The target is the phosphotransferase system lactose/cellobiose-specific IIB subunit from Streptobacillus.

Target sequence: MKVLAVCGSGTGTSMILKTTMKKIVDKGIKIEIDTCTIDELSKKIEGVDIVVCSDKLAPKVDAKDKKLISVKNILDDVEVLEKLNETGLI

Starting nanobody, numbered sequentially along the chain: EVQLVESGGGVVQPGGSLRLSCAASGFTSPILESYWYRQAAGIERELIASISDRGIIFYVDSVKGRFTISRDNSENTMYLQMNSLRAEDTGLYYCAKATENEDDDDDDDEYKVYWGQGTLVTVSS

Computed backbone of the complex, before any changes:
Amino acid sequence: MKVLAVCGSGTGTSMILKTTMKKIVDKGIKIEIDTCTIDELSKKIEGVDIVVCSDKLAPKVDAKDKKLISVKNILDDVEVLEKLNETGLI
Amino acid sequence: EVQLVESGGGVVQPGGSLRLSCAASGFTSPILESYWYRQAAGIERELIASISDRGIIFYVDSVKGRFTISRDNSENTMYLQMNSLRAEDTGLYYCAKATENEDDDDDDDEYKVYWGQGTLVTVSS
């Protein structure tokens, strides 16, 4: 199961997003999590099962045939994990 | 103007302790989360610890039990108490804070992330 978290283009935002995903992975969840900016999405979406983004960014995210999950605060690892669990896929 | 200023770094022997401070000023939006990062030579900045606006604290495994993040009530100062320091703790320590970006015109920039300039910690005998 591969999850792709998408953020806006800010350099500091990308680092903080990677940090949030590390918190989720450190909980021992058997999933692959990668991150990208919205500009990188078309290059990285191949092989992805779930795309995660913020509610604010969601109107701009083209998840194609992948499942799209939006969250209020993508920096909130608790919320992100709750939404992932709600899919039943993890 | 938003400012984050770290202080408290220095040279210390293995097993020693240091207390870092991060003084914040100029924020006009609510802070969503505050962080300490560390950058050793040749490595990207890595998360050490964070504290959310709800008070939820996270530590990476390499510092659990040795480092403590805290903040003053009503003060704009965050701390990192570092005990039992090791050579591998050497690096430039940054505080960072994230706020929601309230500019409706900038859909591609959901957050504003602010960084200090860093305070150097050297653990050496």

All structures and binding effects here are computed, and only experiments could confirm them.

## Variant 1

What happens if the binder changes Y to I at position 35, R to H at 54 and F to D at 58?

Prediction: The variant ranks worse than its parent, the starting design, which is kept. In CDR2, D58 still lies against target K23 but lacks the ring that may cover the lysine's carbon chain. Position 35 only grazes the target and 54 has no stable contact, though no change is tested alone.

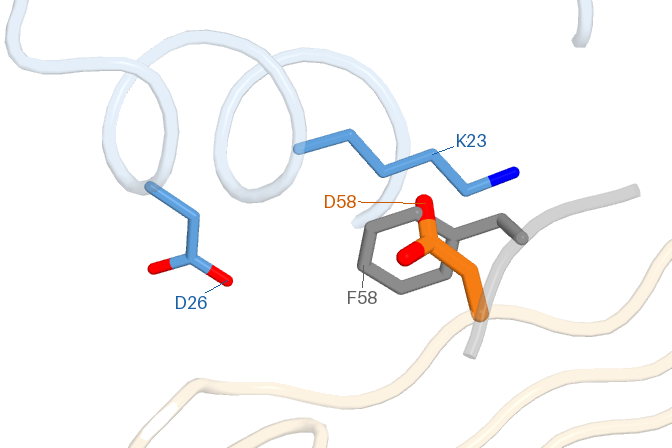
F to D at position 58 near target K23 and D26, with the old side chain gray, the new orange and target residues blue. Dashes in these pictures mark polar contacts in a single prediction; the text follows the consensus of the predictions, so the two can differ.

## Variant 2

How does CDR3 respond to E to W at position 110 and Y to M at 111?

Prediction: It ranks about level, so the parent stays. W110 trades a hydrogen bond to target S54 for packing on K56 and a bond to the K72 backbone. M111 loses the hydrogen bond to target N73 but still covers hydrophobic I74 and L75.

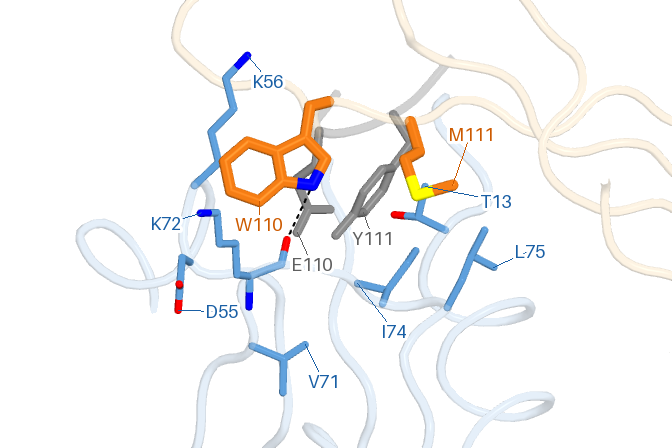
E to W at position 110 and Y to M at 111, near target K56, K72, I74 and L75.

## Variant 3

What about D to P at position 107 in CDR3?

Prediction: It scores alongside the parent and is not kept. Proline extends the packing from target K60 to K56 and L57, and binder D108 gains a backbone hydrogen bond with target G10, without evident benefit.

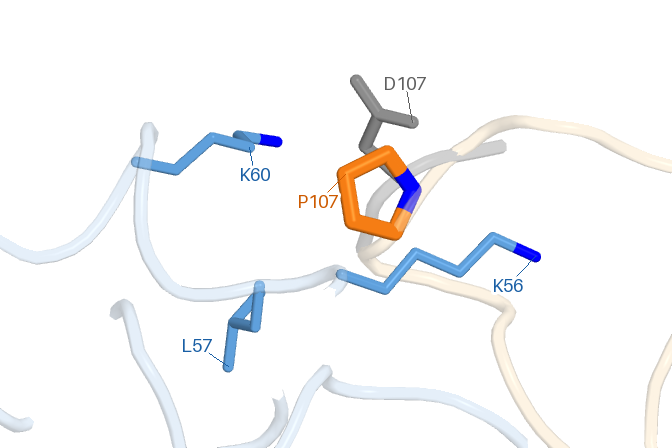
D to P at position 107, beside target K56, L57 and K60.

## Variant 4

What follows from F to R at position 58, D to K at 106 and V to K at 113?

Prediction: The variant scores far below the parent, with no reliable bound pose. F58 had rested on target K23 and V113 on target G12 and I16, while D106 had no stable contact. Positive charge beside a lysine or a hydrophobic patch is a plausible cause.

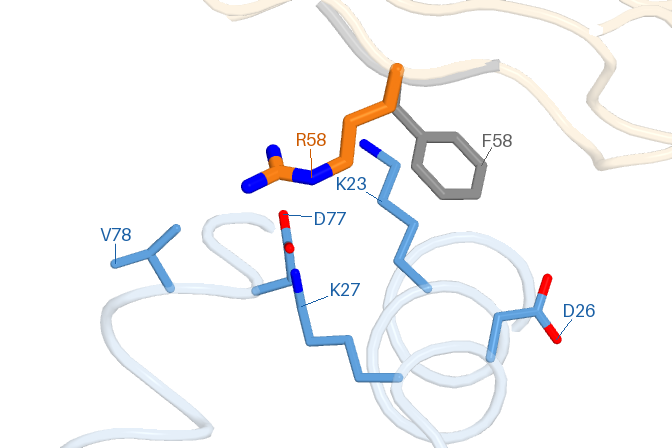
F to R at position 58, overlaid on the parent's pose near target K23, D26 and K27.

## Variant 5

Does E to V at position 110 matter?

Prediction: Expected affinity is about unchanged, and the parent stays. Packing against target K56 replaces the hydrogen bond to S54, suggesting that bond is dispensable.

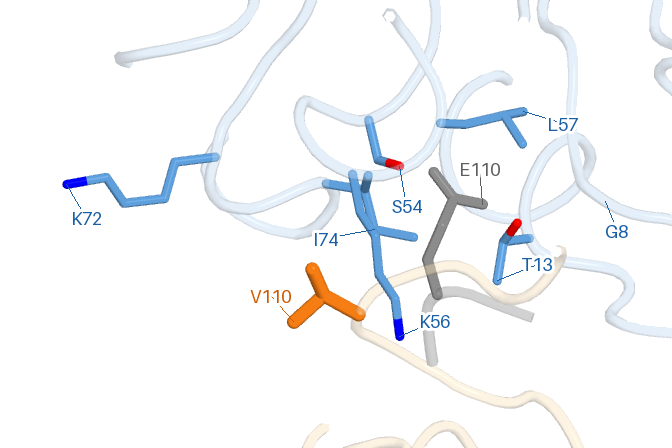
E to V at position 110, near target S54 and K56.

## Variant 6

How do E to D at position 33, N to R at 101 and Y to D at 111 fare?

Prediction: They rank far worse, and the binder cannot be placed confidently. Shortening E33 in CDR1 may strain its salt bridge to target K23, and D111 would put charge where tyrosine covered target I74 and L75. N101 had no lasting contact to lose.

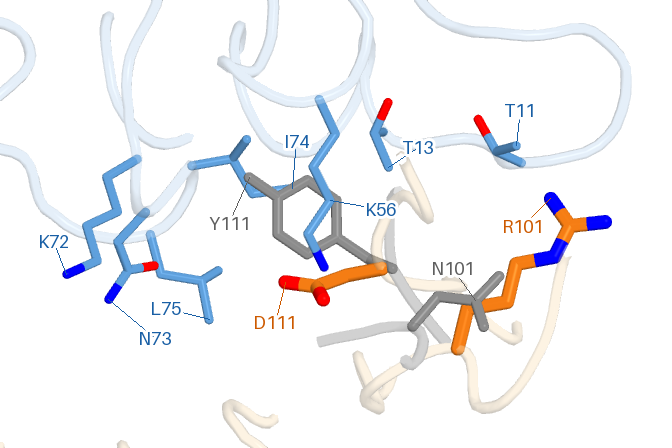
Y to D at position 111 and N to R at 101, with target T11, N73, I74 and L75.

## Variant 7

What does R to Q at position 54 do?

Prediction: The ranking hardly moves, and the change is dropped. Neither side chain holds a contact with the target from this CDR2 position.

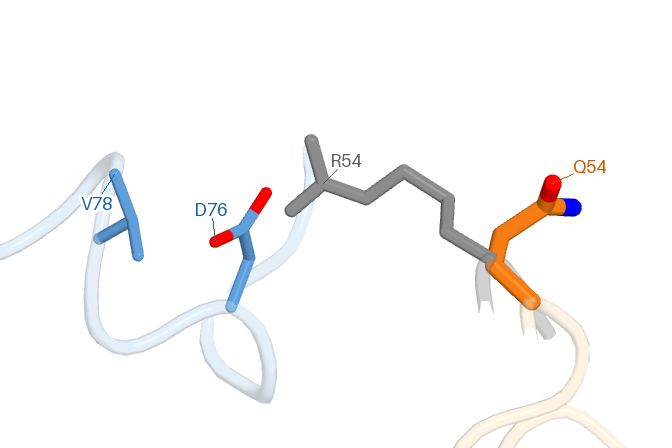
R to Q at position 54, with target D76 and V78.

## Variant 8

What comes of E to R at position 33, D to W at 103 and E to Y at 110?

Prediction: The variant underperforms in silico. The salt bridge to target K23 gives way to two neighboring positive charges, a likely cost. Y110 leaves target S54 for K72, and position 103 stays out of contact.

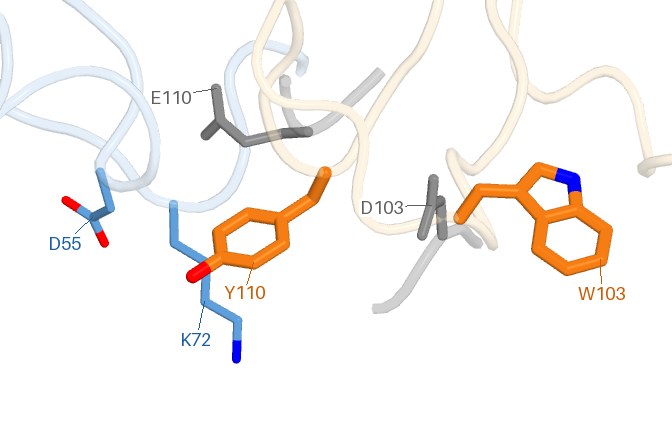
E to Y at position 110 and D to W at 103, with target D55 and K72 and the parent overlaid on the new pose.

## Variant 9

How does D to Y at position 108 in CDR3 compare?

Prediction: It roughly ties with the parent, which is retained. Tyrosine gives up the salt bridge to target K60 but lies against G8, L57 and K60, perhaps an even exchange.

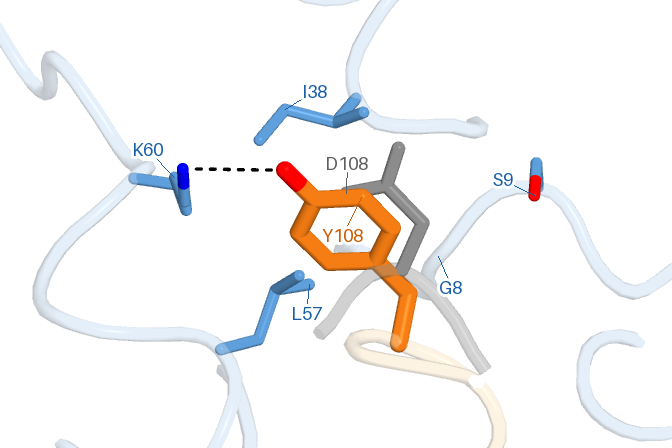
D to Y at position 108, beside target G8, L57 and K60.

## Variant 10

What is the effect of V to L at position 113 in CDR3?

Prediction: The change is expected to enhance affinity, and this variant becomes the parent. Leucine keeps target G12 and I16 and also reaches M15, so its extra carbon probably fills this hydrophobic patch better. Binder D109 also gains hydrogen bonds to target S9.

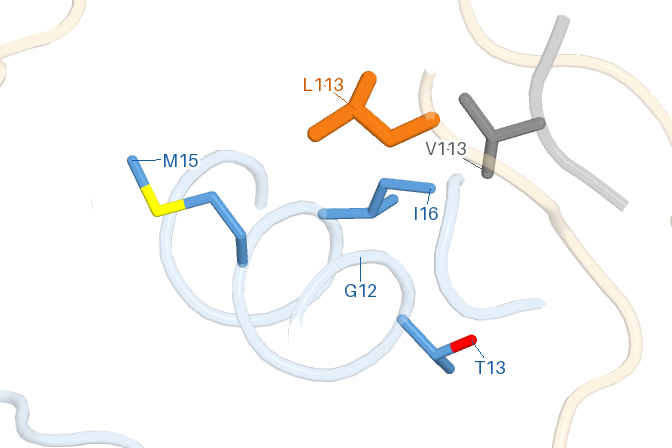
V to L at position 113, against target G12, M15 and I16.

## Variant 11

Where do L to E at position 32 in CDR1 and F to L at 58 lead?

Prediction: The pair scores below the parent. Position 32 still touches target L75, and 58 target K23, but a charge suits leucine poorly and L58 offers less surface than a ring. Either may matter, as may the loss of binder D109's bonds to target S9.

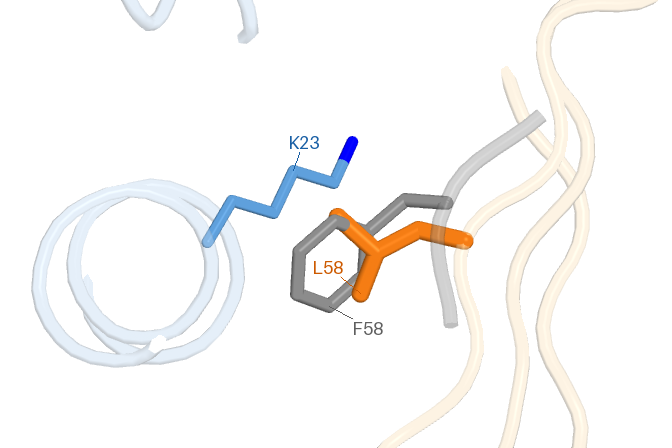
F to L at position 58, beside target K23.

## Variant 12

What about E to D at position 110 with Y to N at 111?

Prediction: The variant outperforms the parent in silico and replaces it. D110 adds a salt bridge to its packing on target K56. N111 keeps target I74 but loses T13, N73 and L75, and binder D109 lets go of target S9. The new charge pair may outweigh these losses, though neither change is isolated.

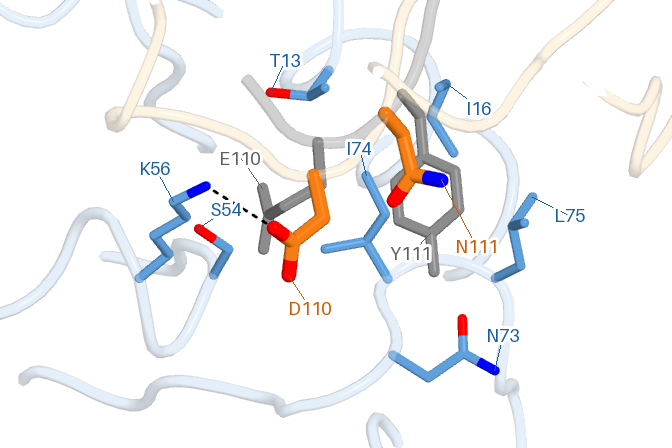
E to D at position 110 and Y to N at 111, near target K56, N73, I74 and L75.

## Variant 13

How does D to P at position 107 behave in this parent?

Prediction: It ranks about the same and is left out. Both side chains only brush target K56 and K60.

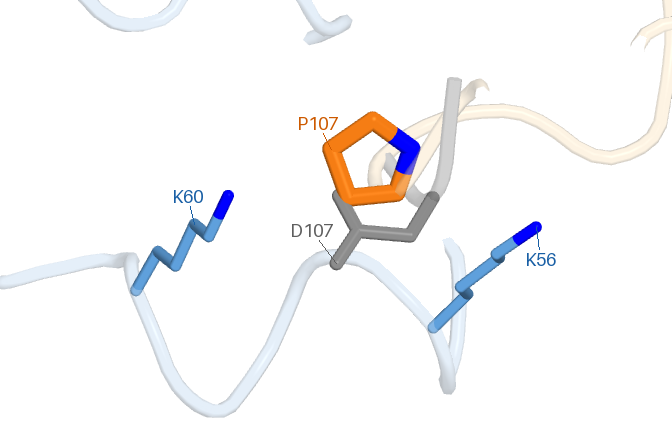
D to P at position 107, near target K56 and K60.

## Variant 14

What results from E to I at position 33 and F to Y at 58?

Prediction: They are expected to reduce affinity sharply. Y58 stays on target K23 and adds a hydrogen bond to D26, while I33 keeps target L75 but loses the salt bridge to K23. Leaving that lysine without an acidic partner may be the larger effect.

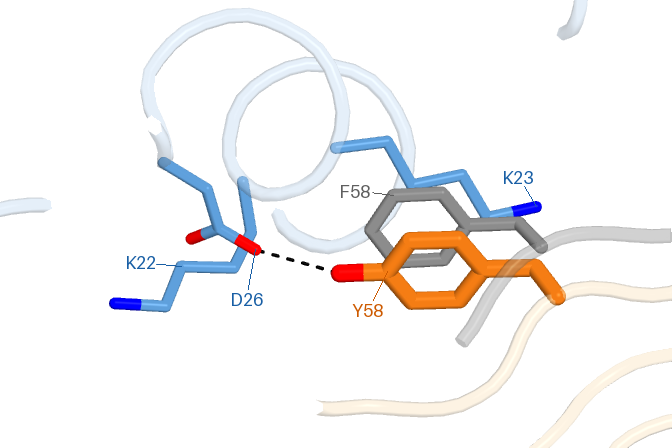
F to Y at position 58, near target K23 and D26.

## Variant 15

How do Y to W at position 35, N to R at 101 and D to I at 107 compare?

Prediction: Together they rank worse. In CDR1, W35 spreads from target T19 onto I16 and L75, while positions 101 and 107 lose faint contacts with target T11 and K60, respectively. These contacts do not explain the decline.

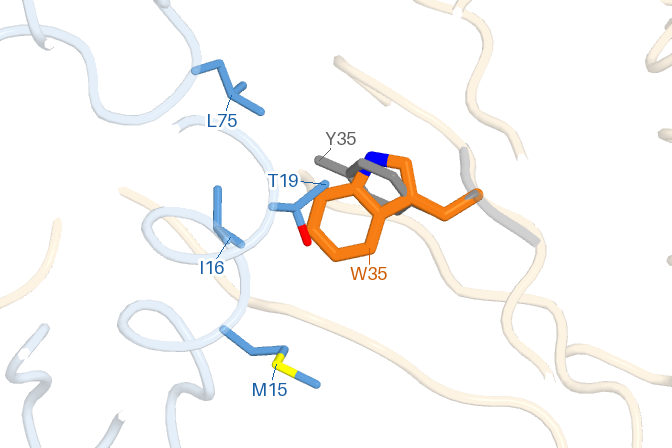
Y to W at position 35, against target I16, T19 and L75.

## Variant 16

What happens with E to R at position 33, S to D at 50 and A to L at 98?

Prediction: The variant scores above the parent, and all three changes are kept. R33 loses target L75 and the salt bridge to K23, setting like charges close together. However, D50 in CDR2 turns a hydrogen bond to that lysine into a salt bridge, possibly supplying the partner missing in variants 8 and 14. In CDR3, L98 keeps target I16 and adds L75. The separate contributions are unknown.

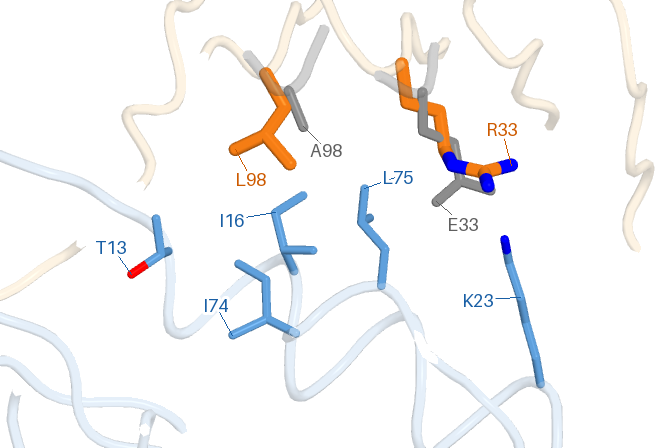
A to L at position 98 and E to R at 33, near target I16, K23 and L75.

## What the target wants

Variant 16 is the best design, ranks far better than the start and has a confidently predicted interface. It carries R33, D50, L98, D110, N111 and L113.

Final sequence: EVQLVESGGGVVQPGGSLRLSCAASGFTSPILRSYWYRQAAGIERELIADISDRGIIFYVDSVKGRFTISRDNSENTMYLQMNSLRAEDTGLYYCAKLTENEDDDDDDDDNKLYWGQGTLVTVSS

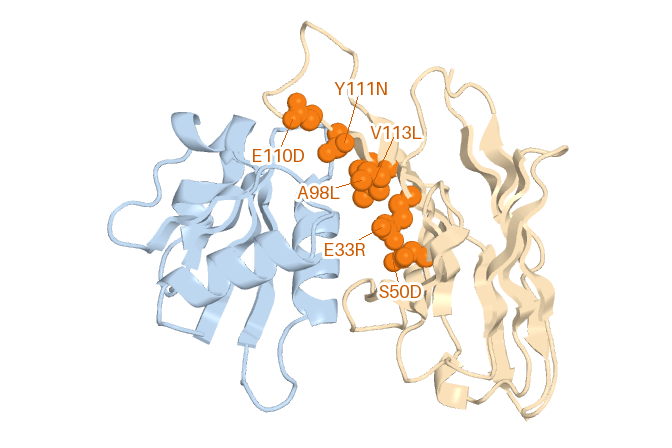
The final complex, with the target pale blue, the binder pale orange and side chains that differ from the start as orange spheres.

The predictions favor hydrophobic cover for target M15, I16 and L75. Binder L113 has the clearest support, as the only improvement made by a single change, and L98, Y35, Y37 and W115 complete that cover.

They also favor acidic partners for the target's lysines: binder D50 for K23, D110 for K56, E44 for K18 and D108 for K60, although tyrosine serves about equally at 108. Binder F58 lies along target K23, and D109 hydrogen-bonds to target G8, T11 and T13. Binder positions 54, 107 and 110 tolerate the single changes tried.

The predictions argue against leaving target K23 without an acid, replacing binder F58, or putting charge at binder positions 32, 111 or 113, which face hydrophobic residues. Each of these cautions is inferred from combined changes.